# Reading a minibinder's interface with thioredoxin

The surface covered by this binder is a helical stretch and its neighbouring loops on thioredoxin from Cyanobacteriota, where nonpolar side chains mix with charged and polar ones. Every structure and binding effect here is inferred by computation, not observed.

Target sequence: MSLTVDQITFNHEVLGASVPVLVNFWAPWCGVCRMVSPMLTDLQTQWQGQIKLVSINADENLKLANAYRLKNLPTVMLFDRGTLQCRFEDFQDRDDFRNAAENLQMALESLMLRQGCSA

Starting binder, 73 residues: DQEELSEEELEKLLEILAEAMRSGNGMSPFQFFKILIRVFGDIDIAYDIVNKAIDLSLEEFIERFRAILKKLQ

Predicted starting complex, target first:
């Protein structure tokens, strides 16, 4: 289940988070955006408690969308310790969703391995 | 589509879309932005126009929009 975030709460909830954050930019009219949610929820379940899932309505947060140069919806971003790690924004077919999920999984594994190796 | 709208046609179209957006009549801010990106091919110009359409009076927006079009032509 994702936390709803806006321009006021973004710095605290995303940039200030202690775990990696999956950010989902969406809008009510965006049918494709509904297909992204299950993919992200599956990742959140797999990484239970080790990642944070947030959602941002782009129509209500244009300054934030502009700051991250969004061109289309859905846009999915992975942040770690305040730094953008990767983004996916051209979801047209099933391969795009599968590729995004696989790349997000690999990125999360890499981030968590580095944290686990820390003394 | 290789043929571009005339400056007058484009101005009128975007004015109509901006008014629809401001009145909540079938055009959301991000939908308007997506049209602008296709029209101008420039993300910075597209965001600037949408923000001006939200922030300014309709009359001020039209004046600023016409200035933007002249710079591109």
């Amino acid at each position: 289940m994702s936390l709803t975030v806006d321009q006021i709460t973004f710095n605290h909830e995303v940039l200030g988070a202690s775990v990696p954050v999956l950010v989902n930019f969406w809008a009510p009219w965006c049918g494709v955006c509904r297909m992204v949610s299950p993919m992200l929820t599956d990742l959140q379940t797999q990484w239970q408690g080790q990642i944070k899932l947030v959602s941002i309505n782009a129509d209500e947060n244009l300054k934030l969308a502009n700051a991250y140069r969004l061109k289309n919806l859905p846009t999915v971003m992975l942040f770690d310790r305040g730094t953008l790690q990767c983004r996916f924004e051209d979801f047209q077919d099933r391969d795009d969703f599968r590729n995004a999920a696989e790349n997000l999984q690999m990125a999360l594994e890499s981030l968590m391995l580095r944290q686990g190796c820390s003394a | 589509d290789q043929e571009e709208l005339s400056e007058e046609e484009l101005e009128k179209l975007l004015e109509i879309l901006a008014e629809a957006m401001r009145s909540g009549n079938g055009m959301s801010p991000f939908q308007f932005f997506k049209i602008l990106i296709r029209v101008f091919g420039d993300i910075d110009i597209a965001y600037d126009i949408v923000n001006k359409a939200i922030d300014l009076s309709l009359e001020e927006f039209i004046e600023r929009f016409r200035a933007i079009l002249k710079k591109l032509q």

At the start, F30 in the binder's helix 2 lies among target W29, A58 and L70 through L73, with its backbone hydrogen-bonded to target D59. Just before that helix, binder S28 hydrogen-bonds to target W29 and D59. From helix 3, binder I43, D44 and Y47 reach the target around A65 to K71.

All substitutions are in the binder. Each variant is built on and compared with the incumbent, the best design so far, which stays unless a variant replaces it.

## Where helices 2 and 3 meet the target

Q: Is a variant with F to M at position 30 and V to N at position 50 predicted to bind better or worse than the starting design?

A: Far worse; predicted binding drops sharply. The F30 ring touches much of the site, while V50 only grazes target L62. The variant has no reliable pose, so blaming the lost ring is only an inference.

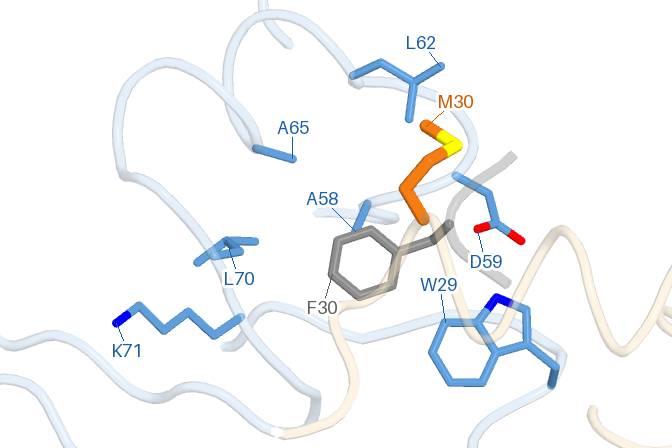
F to M at position 30 near target W29, A58 and L70, with the old side chain gray, the new one orange and target residues blue. Each close-up shows one of several predicted models, with close polar atoms joined by dashes; the description keeps to bonds found in a majority of the models.

Q: Do Q to M at position 31 and Y to L at position 47 compromise binding?

A: Yes, predicted binding is compromised. Q31 rests on target W29, and Y47 lies against target A65 and N66 while hydrogen-bonding to the backbone of A65 and L70. Leucine cannot make those side-chain bonds, a possible cause, though the variant's placement is uncertain.

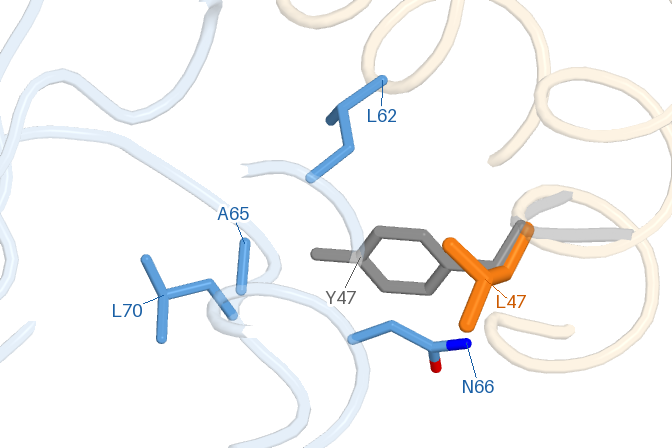
Y to L at position 47, laid onto the earlier pose, near target A65, N66 and L70.

Q: Relative to the incumbent, do S to D at position 28 and I to F at position 43 harm binding?

A: Yes, severely in the prediction, and no dependable pose emerges. Aspartate would put a negative charge beside target D59, a hydrogen-bond partner of S28. Phenylalanine might also crowd target R69 and K71, where I43 sits.

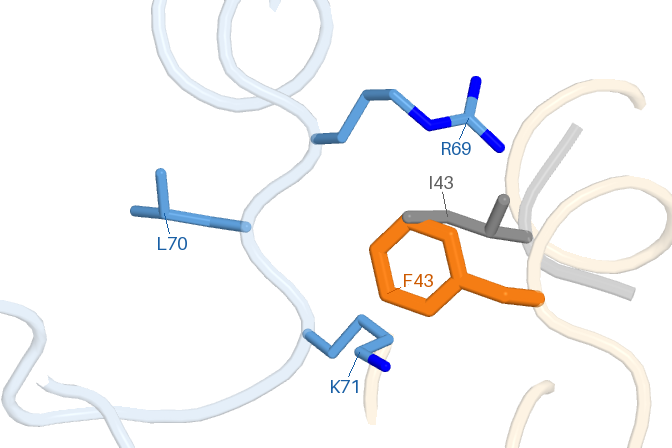
I to F at position 43, laid onto the earlier pose, near target R69 and K71.

Q: True or false: I to M at position 43 with N to E at position 51 would cost some binding?

A: False; predicted binding improves, and this variant becomes the incumbent. M43 keeps the contacts with target R69 and K71, while E51 gives up faint ones with target L62 and N66.

The neighbours rearrange. Binder F30 gains target A65, F33 moves from target K71 to L62 and N66, P29 leaves target L62, and Y47 loses its bond to the A65 backbone. Flexible methionine may allow this settling, but neither substitution is tested alone.

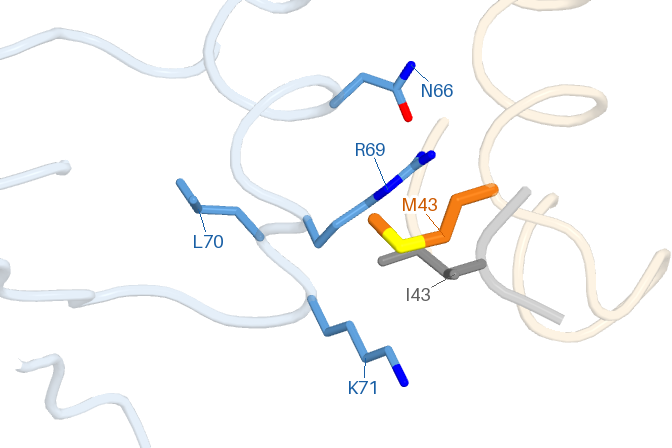
I to M at position 43 near target R69 and K71.

## Around binder positions 30 and 47

Q: Do F to L at position 30 and K to H at position 34 strengthen or weaken the complex?

A: They weaken the modelled complex greatly. L30 keeps target W29, A58 and L73 and gains packing on D59 and L62, but loses A65 and L70 through N72. H34 bonds to the target's L70 backbone, whereas K34 bonds to N72. Leucine seems too small to span the pocket.

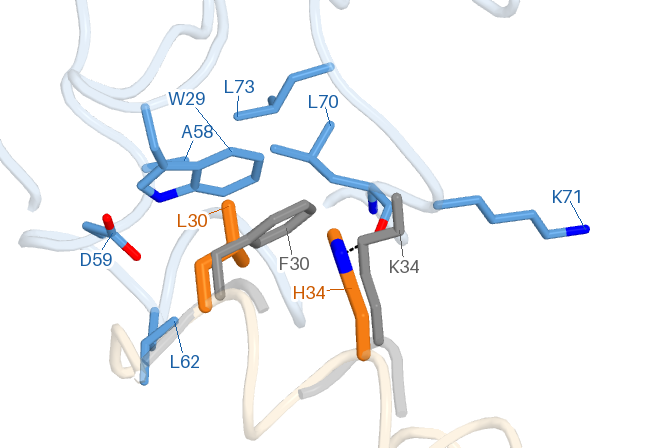
F to L at position 30 and K to H at position 34 near target W29, L62, L70 and K71.

Q: Would a variant with M to A at position 43 and Y to V at position 47 bind better or worse?

A: Far worse, by prediction, with no trustworthy pose. In the incumbent, M43 lies on target R69 and K71, and Y47 now covers target L62, K63 and N66. Shrinking both plausibly removes too much of helix 3's contact surface.

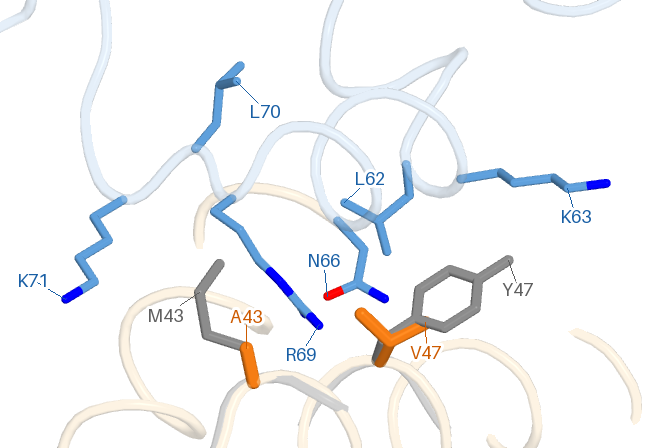
Y to V at position 47 and M to A at position 43, laid onto the earlier pose, near target L62, N66 and R69.

Q: Is binding compromised by F to Y at position 30 and Q to N at position 31?

A: Yes, the predicted loss is large. N31 still touches target W29. Y30 hydrogen-bonds to the backbone of target L70 and N72 but stops packing against L70, K71 and N72. Binder K34 loses its bond to target N72, and M43 leaves target K71. The new hydroxyl apparently disturbs the fit more than its bonds repay.

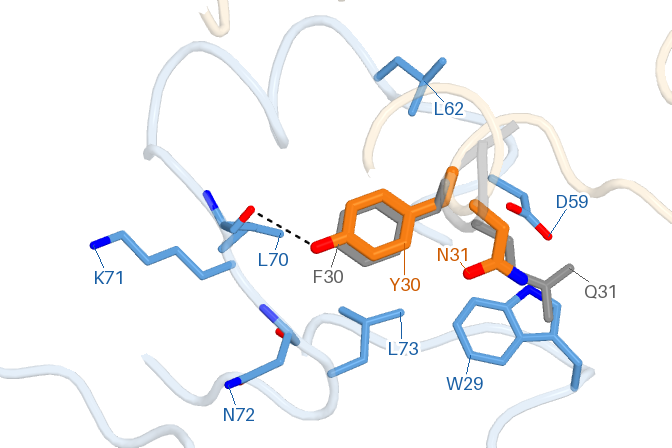
F to Y at position 30 and Q to N at position 31 near target W29, L70 and N72.

Q: Does the incumbent's binding suffer with Y to F at position 47 and V to L at position 50?

A: Yes, predicted binding falls. Both positions keep their partners: target L62, K63 and N66 for the ring, and L62 for position 50. Binder P29 regains target L62, but F33 loses it, and D44 loses a hydrogen bond to target N66. The missing hydroxyl or the bulkier leucine may shift these neighbours.

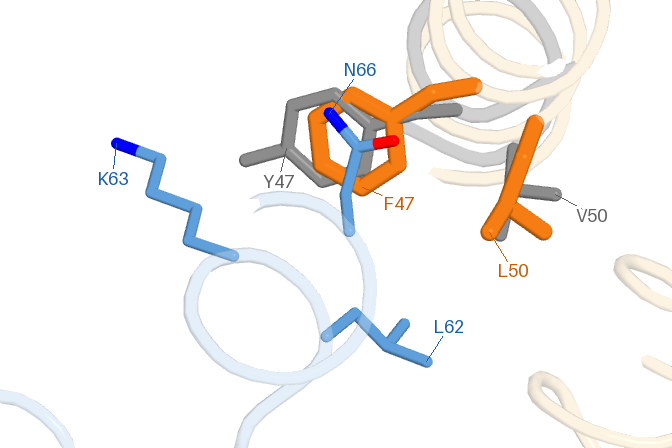
Y to F at position 47 and V to L at position 50 near target L62, K63 and N66.

Q: True or false: binding is lost with F to N at position 30, F to P at position 33, M to P at position 43 and D to S at position 44?

A: True, a large loss is predicted, and the pose is unresolved. Two contacting rings disappear, along with the salt bridge from binder D44 to target R69. Prolines may also distort the helices.

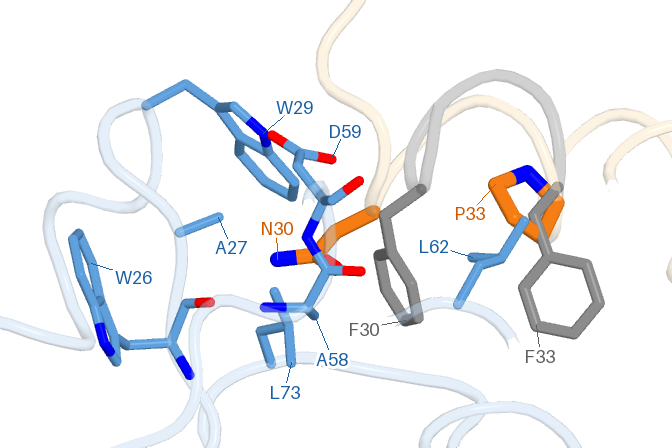
F to N at position 30 and F to P at position 33, laid onto the earlier pose, near target W29, D59 and L62.

Q: Do F to Y at position 30 and Y to F at position 47 strengthen or weaken the complex?

A: They weaken it markedly in the model, leaving no reliable pose. A hydroxyl enters the pocket beside target L70, and another leaves the ring over target L62 and N66. Both variants with Y30 fare very poorly, suggesting that this pocket prefers a plain ring.

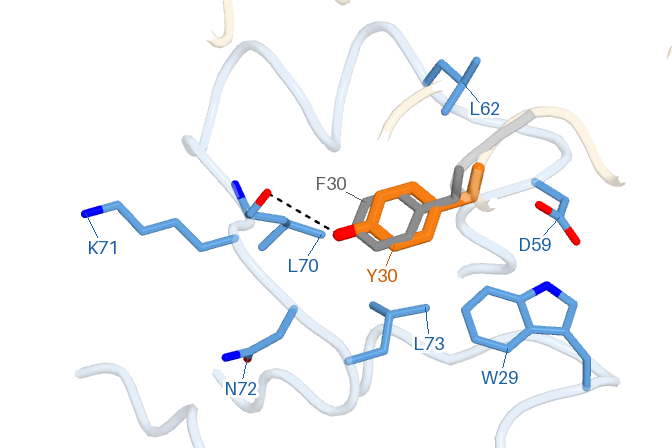
F to Y at position 30 near target W29, L70 and N72.

## Along helix 2 and its flanks

Q: Is binding better or worse with F to M at position 30, F to E at position 33, I to G at position 37 and Y to F at position 47?

A: Predicted binding is far worse, and the variant cannot be placed with confidence. Besides the loss of the F30 ring, a charge replaces F33 beside nonpolar target L62. I37 only brushes target L70, but glycine could loosen its helix.

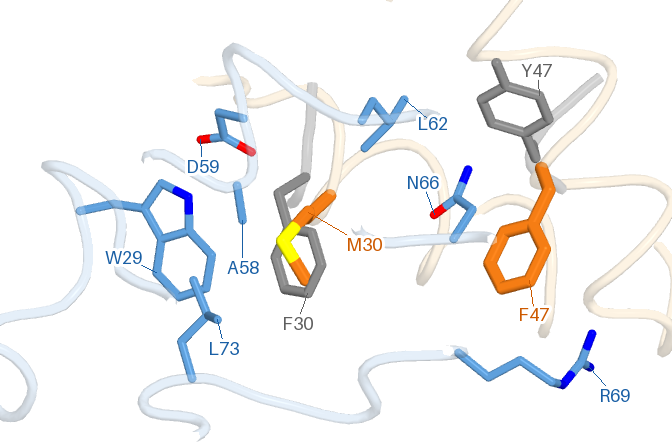
F to M at position 30 and Y to F at position 47 near target W29, L62 and N66.

Q: Do S to L at position 28, F to M at position 30, Y to F at position 47 and V to Y at position 50 compromise binding?

A: Yes, heavily in the prediction, with no settled pose. Leucine cannot reproduce serine's hydrogen bonds to target W29 and D59, and Y50 may crowd target L62. Every variant with M30 fares very poorly, though it always has other substitutions alongside.

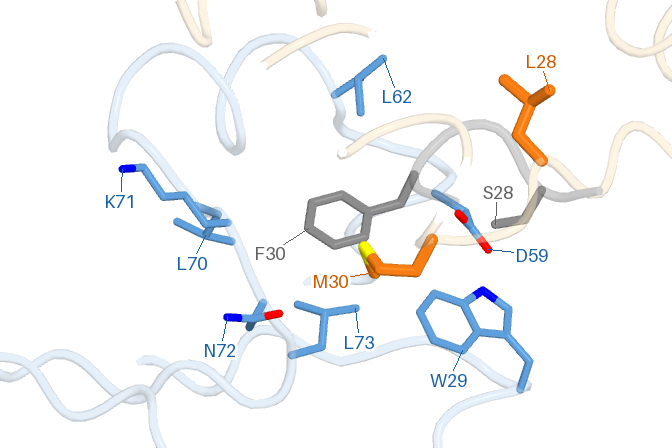
F to M at position 30 and S to L at position 28, laid onto the earlier pose, near target W29 and D59.

Q: Compared with the incumbent, is binding impaired by S to M at position 28, P to N at position 29, F to I at position 33 and D to P at position 44?

A: Yes, predicted binding drops steeply, and the pose is uncertain. The substitutions remove the serine hydroxyl, the proline against target D59, the ring over target L62 and the acid paired with target R69. Keeping F30 is apparently not enough.

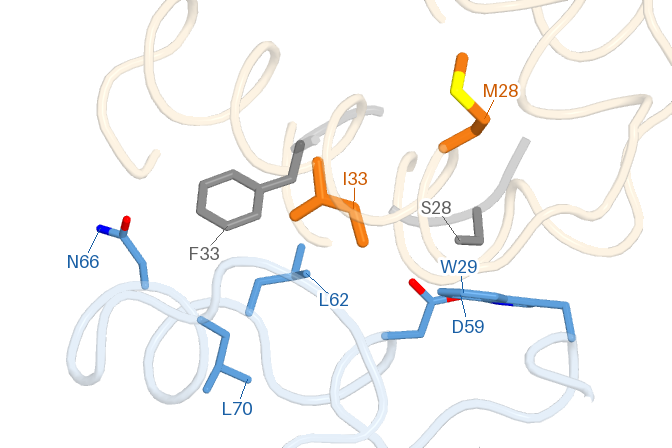
F to I at position 33 and S to M at position 28 near target W29, D59 and L62.

Q: True or false: F to Y at position 33, K to L at position 34, I to W at position 37 and K to Q at position 52 would cost binding?

A: False; the variant gains predicted binding and takes over as incumbent. Y33 keeps the packing on target L62 and N66 and adds a hydrogen bond to N66. L34 gives up the bond to target N72 and, with W37, lies against target K71. Binder F30 gains packing on target D59, while position 52 stays off the interface.

Lysine's long carbon chain offers a surface for nonpolar groups, and removing binder K34 may ease repulsion from target K71. The credit cannot be divided among these substitutions.

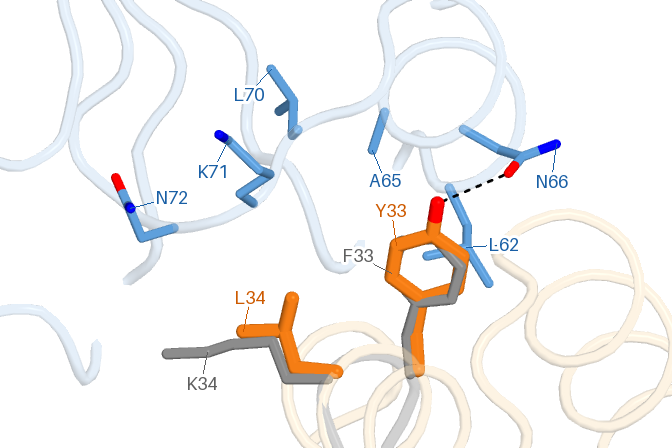
F to Y at position 33 and K to L at position 34 near target L62, N66 and K71.

Q: Do M to A at position 43 and F to L at position 65 strengthen or weaken the complex?

A: They strengthen the modelled complex, and both carry forward in the new incumbent. A43 keeps target R69 and releases K71. Binder W37 now reaches target R69 too, and F30 gains target L62. Binder position 65, in helix 4, makes no lasting contact before or after.

Alanine may make room for W37. The earlier variant with A43 lacks that tryptophan and also loses Y47, which could explain the opposite outcome.

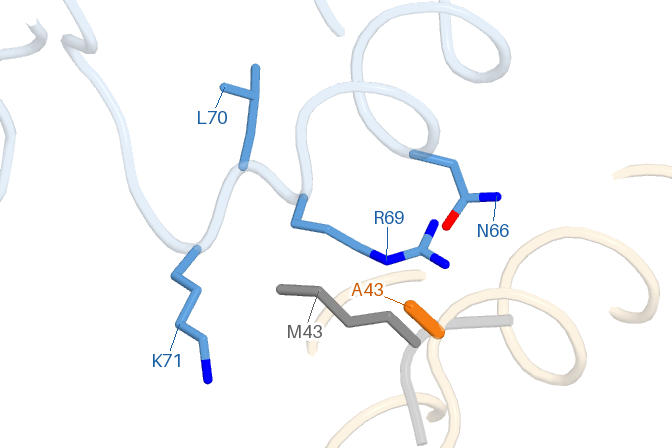
M to A at position 43 near target R69 and K71.

## The pocket and the rim

Q: Would F to W at position 30, Y to L at position 33, Y to D at position 47 and I to Y at position 54 give better or worse binding?

A: Far worse is the prediction, without a credible pose. Tryptophan may overfill the pocket, and both tyrosines covering target L62 and N66 are gone. I54 has no regular target contact to lose.

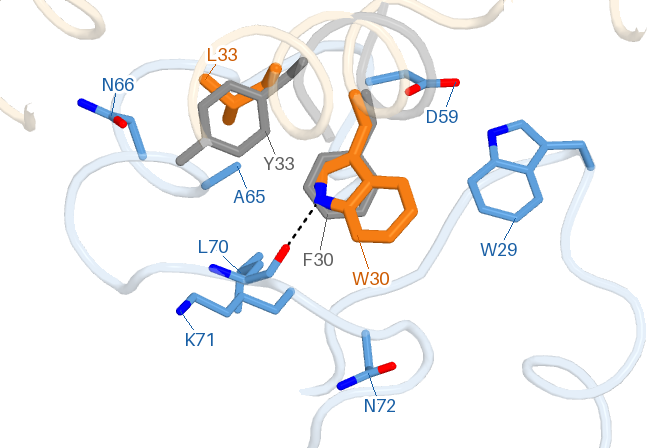
F to W at position 30 and Y to L at position 33 near target W29, N66 and L70.

Q: Do Q to N at position 31 and E to F at position 51 compromise binding?

A: Yes, predicted binding declines. The shorter N31 still touches target W29, F51 loses glutamate's faint touch on target L62, and binder F30 loses its packing on target D59. These small changes do not clearly explain the result.

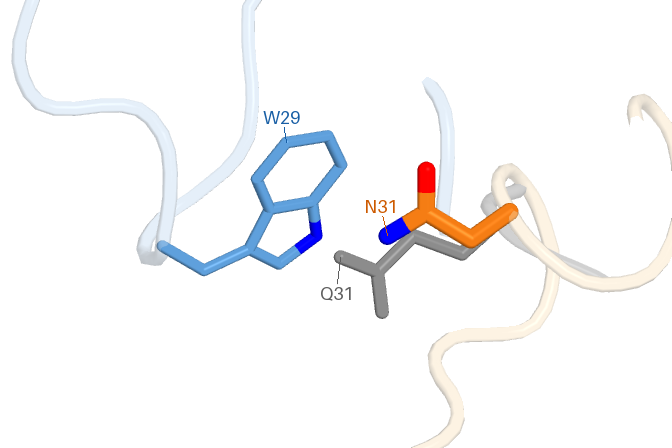
Q to N at position 31 beside target W29.

Q: Relative to the incumbent, do P to F at position 29 and E to D at position 51 harm binding?

A: Yes, they lower predicted binding. P29 fits against target D59 and L62, whereas F29 only skims D59, and D51 has no lasting contact. Compact, rigid proline probably suits this spot at the start of helix 2.

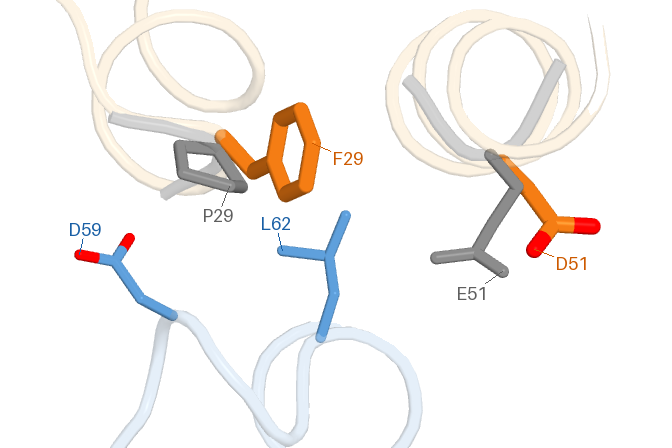
P to F at position 29 and E to D at position 51 near target D59 and L62.

Q: True or false: R to E at position 38 and D to Q at position 48 would cost binding?

A: False; predicted binding is about the same, and the incumbent stays. Neither position holds a contact with the target before or after, which fits the tolerance of these charge changes.

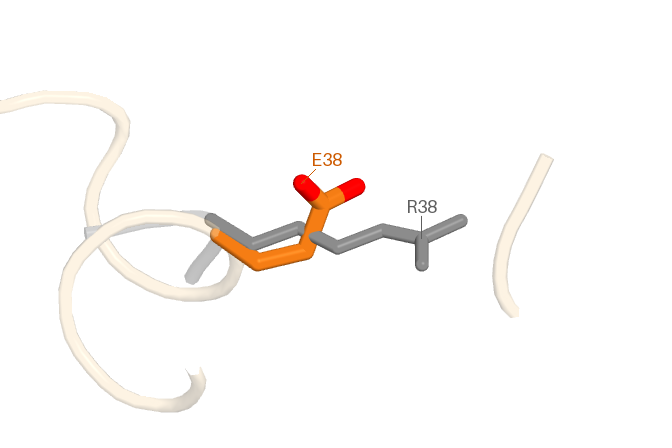
R to E at position 38, with no target residue close enough to draw.

## What this thioredoxin surface wants

The best design overall is predicted to bind far better than the start, with a confidently modelled interface. It carries Y33, L34, W37, A43, E51, Q52 and L65.

Final binder: DQEELSEEELEKLLEILAEAMRSGNGMSPFQFYLILWRVFGDADIAYDIVEQAIDLSLEEFIERLRAILKKLQ

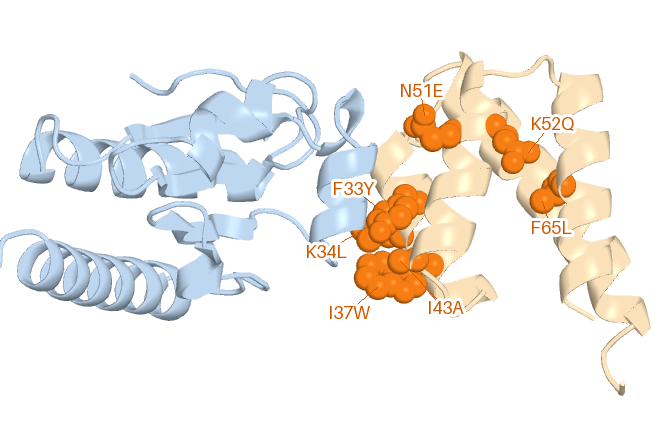
The final complex, with the target pale blue, the binder pale orange and side chains that differ from the start as orange spheres.

The predictions favor phenylalanine at binder position 30, in the pocket lined by target W29, A58, L62, A65, L70 and L73. Every variant replacing it fares far worse, although each has other substitutions too. Around it, they favor a small hydrogen-bonding S28, a compact P29 and Q31 against target W29 and D59.

Over target L62 and N66, they favor tyrosines at binder positions 33 and 47, with a modest V50 beside L62. Along target R69 and K71, they favor nonpolar L34 and W37, a small A43 once W37 is present, and acidic D44 to pair with R69.

The predictions argue against smaller, larger or more polar residues at position 30, acidic or bulky ones at 28, and losing the ring at 47. New prolines or glycines in the contacting helices also appear only in poorly predicted variants. Positions 38 and 48, away from the target, appear to tolerate changes in charge.